Target, a DUF1805 domain-containing protein: MIEMKPLMLDGHQVTAISVQLPKTSLLMVTTEKGYIMCGALDVGLLNERLASRGIIAGRALGVRTIDQLLEAPLESVTFAAEEMGIVPGMRGKDAILAML

Starting binder, a 122-residue nanobody: QVQLVESGGGSAQPGGSLRLSCAVSGSSSEIVIMGWFRQAPGKQRELVARIATSSGRINYADSVKGRFTISRDNGWNTVYLQSNSLKPEDSAVYYCNVKVYDPRERRTYEYWGQGTQVTVSS

Structure prediction before any mutation:
Amino acid sequence: MIEMKPLMLDGHQVTAISVQLPKTSLLMVTTEKGYIMCGALDVGLLNERLASRGIIAGRALGVRTIDQLLEAPLESVTFAAEEMGIVPGMRGKDAILAML
Amino acid sequence: QVQLVESGGGSAQPGGSLRLSCAVSGSSSEIVIMGWFRQAPGKQRELVARIATSSGRINYADSVKGRFTISRDNGWNTVYLQSNSLKPEDSAVYYCNVKVYDPRERRTYEYWGQGTQVTVSS
């Protein structure tokens, strides 16, 4: 099952995406500038091989719903996210708002 | 309340040096970015140098690479800008800038210093 829906955060519209797979969920909240994602996001790849793309992203581990993703601390972030002041430990919603 | 106190501005000859300092106080929240911006008359404010506190990664504007060095003390209470090989086009008001993440309010805040004038003779 795939769900994609608008989500309002402090008056800003962002997009929440959830994909139910066998024994796992893929979860993402995205904006025009960047996104946060569950543990499937390869932050290391984004920072190493794809660093020139300047991708603004972070991941949270152990989340199974969009609400959990928004409340969980980010385990790691891309270099471009860091340049905006998005850091490990920041809650997912707070990171999304910092991207806008 | 975060307070930024800048010092070290002034006049220089071409090829000279100045060292800017910015003391940051009054925050119990995490500083996530420290940096320097500048604005010349009739121009937009532009980034000069920035440090991300979590990793220590530094970014410089192309116009100052190799001439300016951003640094900080071990406690992240002071950020410095060593400005060498100064040119007349470096003349501007220089502003200290920090971003702070407050996990209790769940907000990122941006703070600016009052600005310090750097003037390089033409």

The site comprises the target's loop from Gly85 to Arg91 and its helical residues Phe79, Glu82, Glu83, Met84, Asp94 and Ala98. Numbering runs sequentially along each chain rather than by an antibody scheme, and all mutations are in the binder. Structures and binding changes alike are computational predictions, not observations. Each step is compared with the working design, the best so far.

## Step 1

Introducing Ser54→Phe (CDR2) and Tyr101→Arg (CDR3) greatly decreases predicted affinity. Ser54 normally hydrogen-bonds to target Glu82, while Tyr101 lies against target Met90 and hydrogen-bonds to Asp94. The variant cannot be placed reliably, so its contacts offer no explanation. The starting design stays.

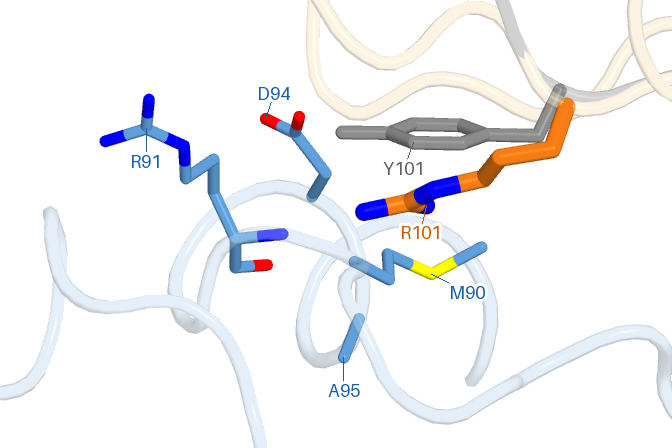
Tyr101→Arg overlaid on the earlier pose near Met90, Arg91 and Asp94, with the old side chain gray, the new one orange and target residues blue. Dashes in these pictures mark polar contacts in a single prediction; the text follows the consensus of the predictions, so the two can differ.

## Step 2

The CDR3 mutations Arg106→Gly and Thr108→Ile boost predicted affinity. Arg106 gives up its salt bridges to target Glu71 and Asp94, but position 108, previously at the margin, now settles against target Gly85 and Met90. Nonpolar burial may outweigh the lost charge pairs. Both mutations enter the working design.

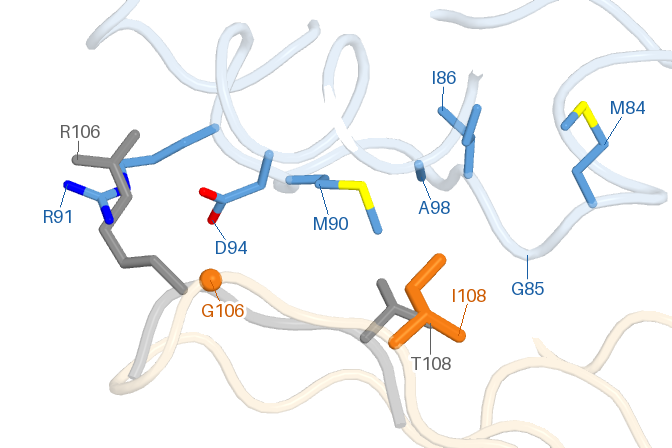
Arg106→Gly and Thr108→Ile with target Gly85, Met90, Arg91 and Asp94.

## Step 3

Glu30→Leu (CDR1) with Arg57→Met (CDR2) weakens modelled binding. Leu30, like the glutamate, only grazes target Val87. Met57 keeps the contact with target Phe79 but removes a positive charge beside an acidic helix, a plausible cost, and binder Ser54 loses its hydrogen bond to target Glu82. Neither mutation is kept.

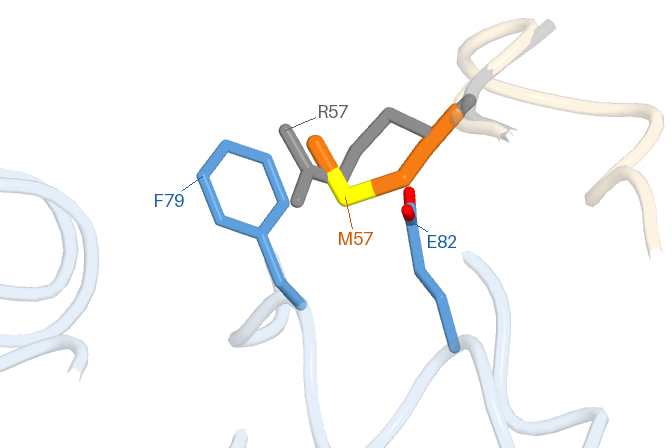
Arg57→Met with target Phe79 and Glu82.

## Step 4

According to the prediction, the variant with Ile33→Leu (CDR1), Asn59→Asp (CDR2) and Tyr101→Ala (CDR3) binds far worse than the working design. No dependable pose emerges. Ile33 and Asn59 originally meet target Glu83, which aspartate might repel, and alanine lacks the tyrosine's reach toward target Met90 and Asp94. All are discarded.

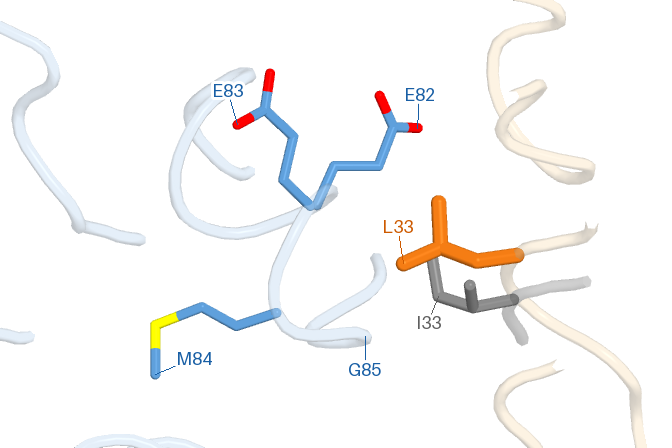
Ile33→Leu with target Glu82, Glu83, Met84 and Gly85.

## Step 5

Our calculations indicate that Pro103→His with Gly106→Lys, both in CDR3, strongly disfavors complex formation. His103 loses the proline's light touch on target Arg91 and Asp94, while Lys106 comes to rest against both. These contacts hardly explain the drop, though proline may help shape the loop. The working design stands.

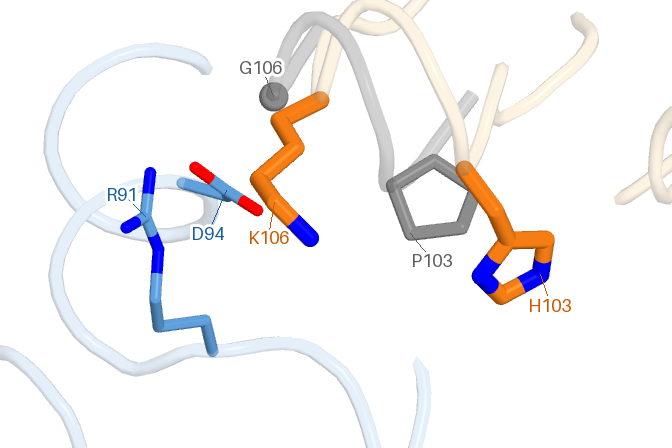
Gly106→Lys and Pro103→His with target Arg91 and Asp94.

## Step 6

With Ala52→Phe (CDR2) and Asp102→Ser (CDR3), predicted affinity improves. The ring extends position 52's contact from target Glu82 to Glu83, probably covering their aliphatic stems. Binder Ser55 gains a backbone hydrogen bond to Glu82, while binder Ser54 and Asn59 lose their hydrogen bonds to these glutamates. Position 102 has no lasting contact either way. Both mutations are carried forward.

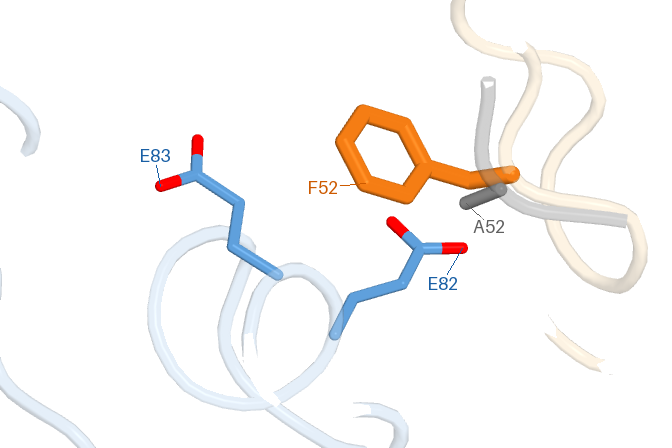
Ala52→Phe with target Glu82 and Glu83.

## Step 7

Introducing Tyr101→Met, Pro103→Leu and Arg107→Lys into CDR3 sharply decreases predicted affinity. Met101 still touches target Met90 but has no hydroxyl for Asp94, and binder Ile108 also loses hold of Met90. Positions 103 and 107 shed only marginal contacts, making the tyrosine the likelier loss. None is retained.

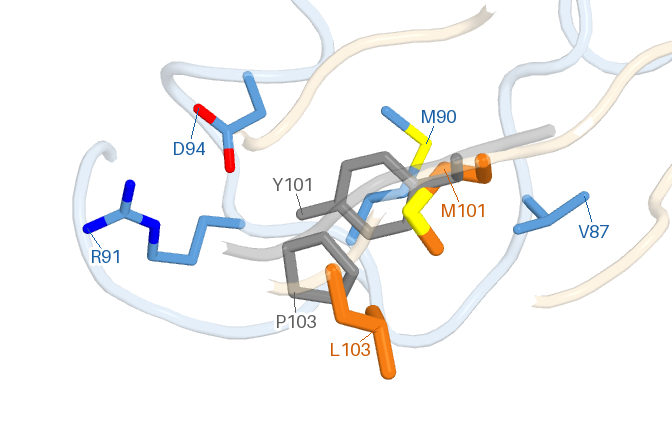
Tyr101→Met and Pro103→Leu with target Met90, Arg91 and Asp94.

## Step 8

The Val32→Leu (CDR1) and Arg57→Tyr (CDR2) mutations severely compromise predicted affinity, and the pose becomes uncertain. In the working design, Arg57 forms salt bridges with target Glu82 and Glu83, which tyrosine cannot reproduce. Val32 sits against target Gly85 and Val87, where leucine may be too bulky. Both are dropped.

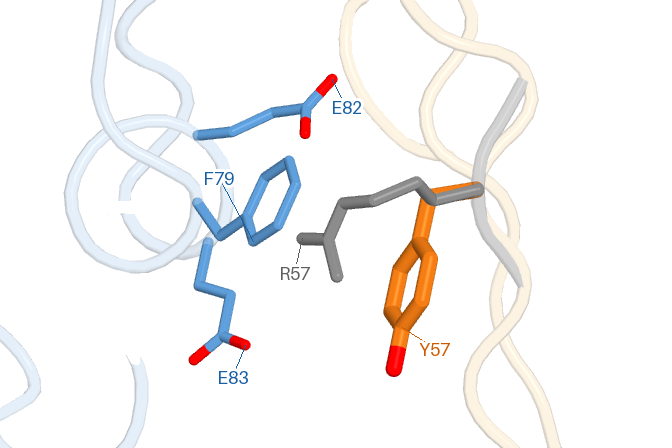
Arg57→Tyr overlaid on the earlier pose near target Phe79, Glu82 and Glu83.

## Step 9

Combining Glu30→Ile and Val32→Ala (CDR1) with Val100→Ala (CDR3) strengthens modelled binding. Ile30 engages target Val87 and Gly89, which the glutamate scarcely reached, and Ala32 keeps the valine's contacts with target Gly85 and Val87. Position 100 stays off the interface. Binder Ser54, Ser55 and Ile108 newly meet target Pro88, Phe79 and Ile86, respectively, suggesting a closer fit. All three mutations join the working design.

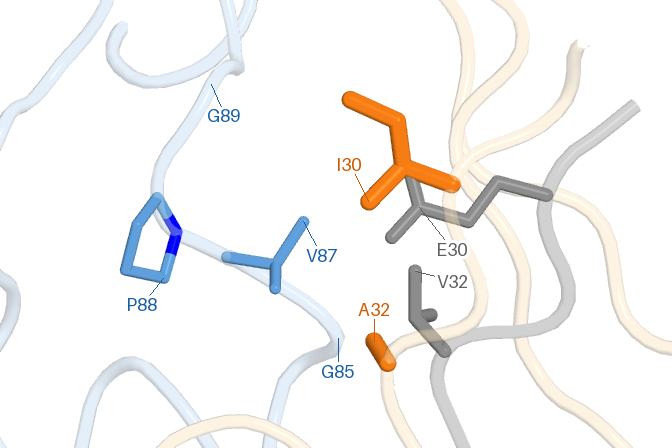
Val32→Ala and Glu30→Ile with target Gly85, Val87, Pro88 and Gly89.

## Step 10

The variant with Ser54→Thr and Ser55→Phe in CDR2 is predicted to bind worse than the working design. Thr54 touches target Glu82 as well as Pro88. Phe55 keeps the backbone hydrogen bond to Glu82 but forfeits the side-chain one, suggesting that the serine hydroxyl matters. Both serines stay.

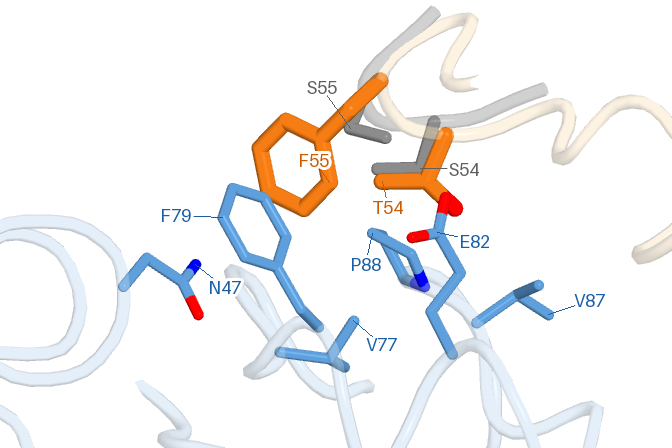
Ser55→Phe and Ser54→Thr with target Phe79, Glu82 and Pro88.

## Step 11

Our calculations indicate that Ile33→Gln (CDR1) with Tyr101→Ser (CDR3) heavily disfavors the complex. Gln33 trades nonpolar contact for hydrogen bonds to the backbone of target Glu82 and Glu83. Ser101 touches target Met90 but appears too short for the tyrosine's bonds to Asp94 and the Arg91 backbone. The pair is rejected.

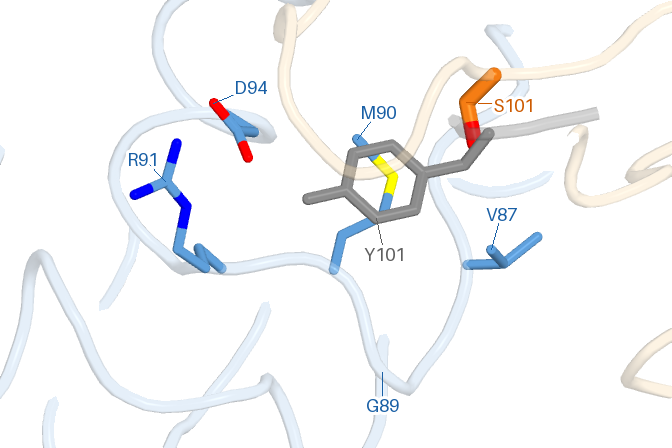
Tyr101→Ser with target Met90, Arg91 and Asp94.

## Step 12

With Phe52→Asn and Ser54→Leu in CDR2, predicted affinity worsens greatly. Asn52 hydrogen-bonds to target Glu82 but no longer covers Glu83, and Leu54 meets target Val87 instead of Pro88. Binder Ser55 loses its backbone bond to Glu82, so the loop may sit less snugly. Neither mutation is adopted.

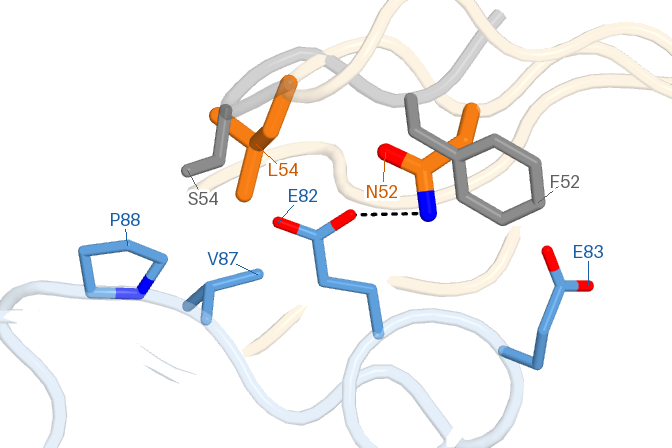
Ser54→Leu and Phe52→Asn with target Glu82, Glu83, Val87 and Pro88.

## Step 13

Introducing Tyr101→Asn and Ile108→Thr into CDR3 markedly decreases predicted affinity. Asn101 retains only the contact with target Met90, and Thr108 merely skims the surface where isoleucine lay against target Gly85, Ile86 and Met90. Smaller, polar side chains probably leave this patch underfilled. Both are set aside.

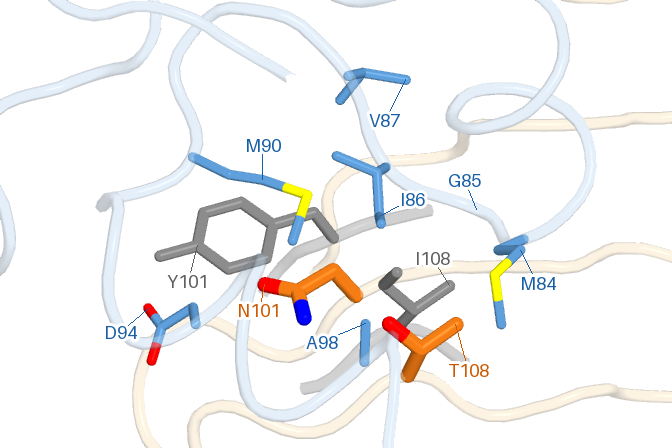
Tyr101→Asn and Ile108→Thr with target Gly85, Ile86, Met90 and Asp94.

## Step 14

The Arg50→Asn (CDR2) and Gly106→Lys (CDR3) mutations leave predicted affinity about the same. Position 50 loses only a glancing contact with target Glu83. Lys106 meets target Arg91, where added contact may offset like-charge repulsion. Its tolerance here hints that Pro103→His was the costlier mutation in step 5, although the backgrounds differ. The working design is unchanged.

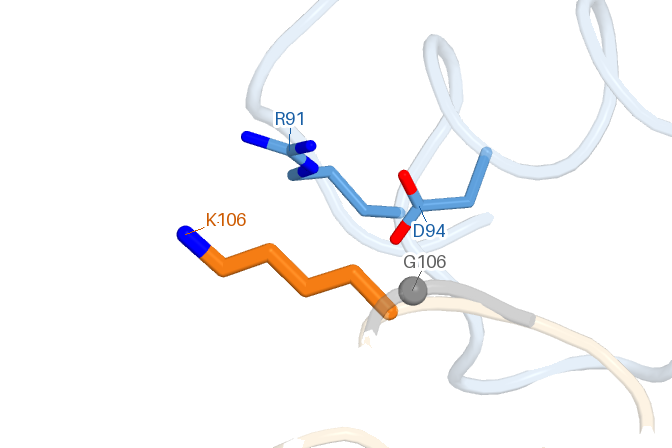
Gly106→Lys with target Arg91 and Asp94.

## Step 15

Combining Thr53→Ser and Ser55→Gly (CDR2) with Gly106→Pro (CDR3) greatly weakens modelled binding. Position 53 remains peripheral, and Pro106 rests against target Asp94. Gly55 lets go of target Phe79 and Glu82, a likely cost even though binder Ser54 picks up a hydrogen bond to Glu82. None is kept.

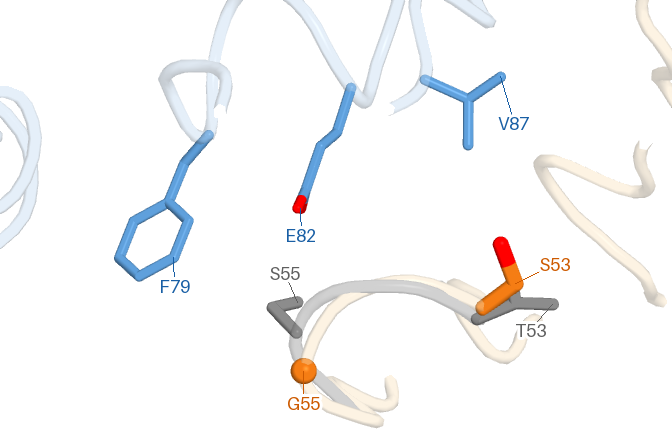
Ser55→Gly and Thr53→Ser with target Phe79, Glu82 and Val87.

## Step 16

According to the prediction, the variant with Tyr101→Lys and Gly106→His in CDR3 binds much worse. Lys101 forms a salt bridge with target Asp94, and His106 hydrogen-bonds to it. However, the bond to the target's Arg91 backbone disappears, and binder Ile30 and Ala32 release target Val87. Charge pairing apparently cannot replace the ring's fit. Both are discarded.

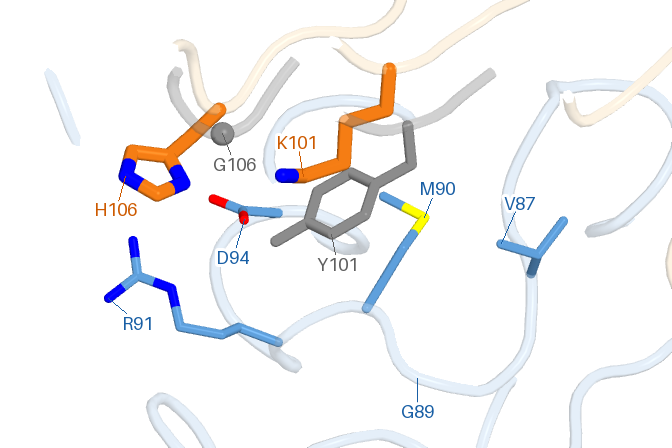
Tyr101→Lys and Gly106→His with target Met90, Arg91 and Asp94.

## Step 17

Our calculations indicate that Ala32→Ile (CDR1) with Tyr101→Met (CDR3) strongly disfavors complex formation. Ile32 preserves the contacts with target Gly85 and Val87, but neighboring binder Ile30 loses its own. Met101 only brushes target Met90 and makes no hydrogen bonds, again suggesting that a nonpolar side chain alone is insufficient. The working design stands.

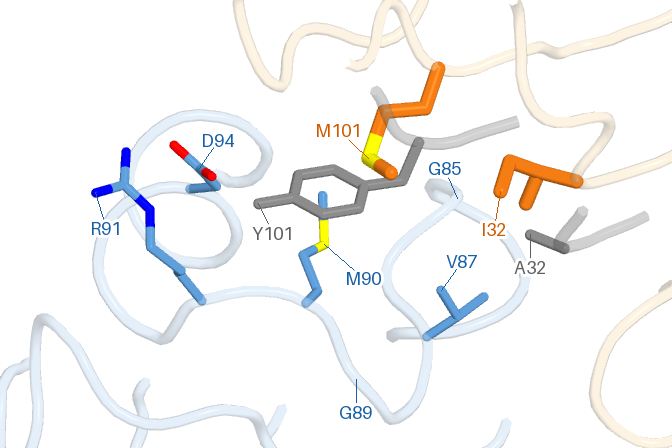
Tyr101→Met and Ala32→Ile with target Gly85, Val87, Met90 and Asp94.

## Step 18

With Ser55→Leu (CDR2) and Tyr101→Trp (CDR3), predicted affinity worsens. Leu55 loses the serine's hydrogen bonds to target Glu82. Trp101 lies against target Gly89 and Met90 and still hydrogen-bonds to Asp94, though not to Arg91. An aromatic donor may explain why the decline is milder than with other Tyr101 replacements. Neither mutation is retained.

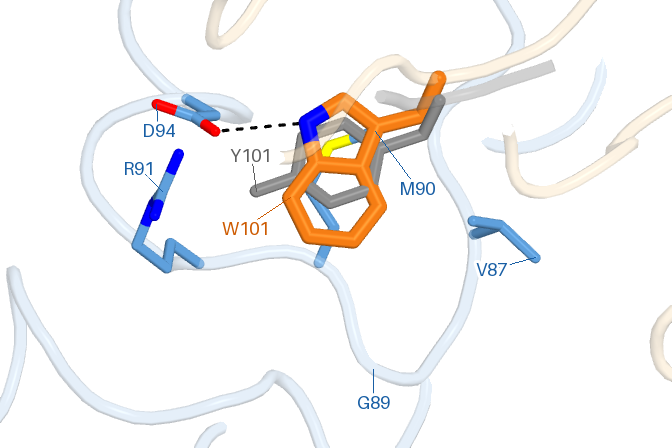
Tyr101→Trp with target Gly89, Met90, Arg91 and Asp94.

## Step 19

Introducing Ser54→Asp (CDR2) and Arg107→Leu (CDR3) greatly decreases predicted affinity. Position 107 makes no stable contact before or after. Asp54 leaves target Pro88 for a different patch, formed by target Arg49, Ala51 and Ser52. Repulsion from the acidic helix may drive this change of pose. Both are dropped.

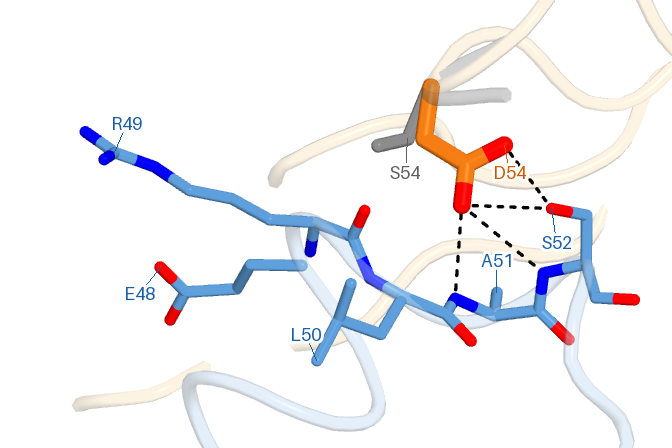
Ser54→Asp near target Arg49, Ala51 and Ser52, with the old binder overlaid on the new pose.

## Final design and target preferences

The best design is that of step 9, combining Glu30→Ile, Val32→Ala, Ala52→Phe, Val100→Ala, Asp102→Ser, Arg106→Gly and Thr108→Ile. It is predicted to bind far better than the start, with a confidently modelled interface.

Final binder: QVQLVESGGGSAQPGGSLRLSCAVSGSSSIIAIMGWFRQAPGKQRELVARIFTSSGRINYADSVKGRFTISRDNGWNTVYLQSNSLKPEDSAVYYCNVKAYSPREGRIYEYWGQGTQVTVSS

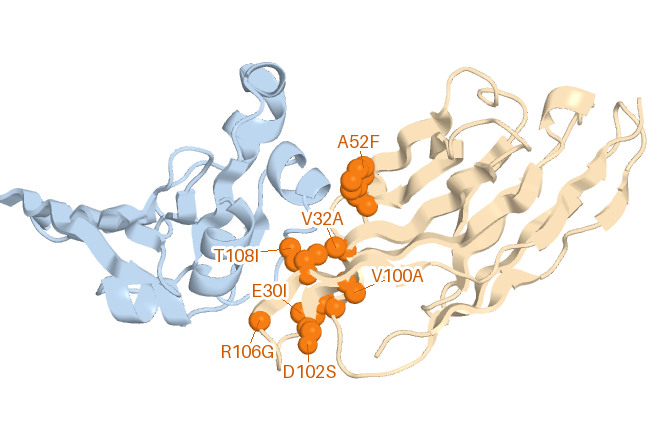
The final complex, with the target pale blue, the binder pale orange and side chains that differ from the start as orange spheres.

Because every step combines mutations, single-position preferences are inferences. Along the target's loop, the predictions favor nonpolar binder side chains: Ile30 against Val87 and Gly89, a small Ala32 against Gly85 and Val87, and Ile108 against Gly85, Ile86 and Met90. Binder Tyr101 appears central, offering a ring to target Met90 and hydrogen bonds to Asp94 and the Arg91 backbone; every variant replacing it fares worse.

At the target's acidic helix, the predictions favor binder Ile33 and an aromatic Phe52 for cover, a hydroxyl at Ser55 for Glu82, and a positive Arg57 for Glu82 and Glu83, with a small Ser54 beside Pro88. They argue against acidic residues facing this helix, extra bulk at binder positions 32, 54 and 55, and trading close nonpolar contact for new polar bonds.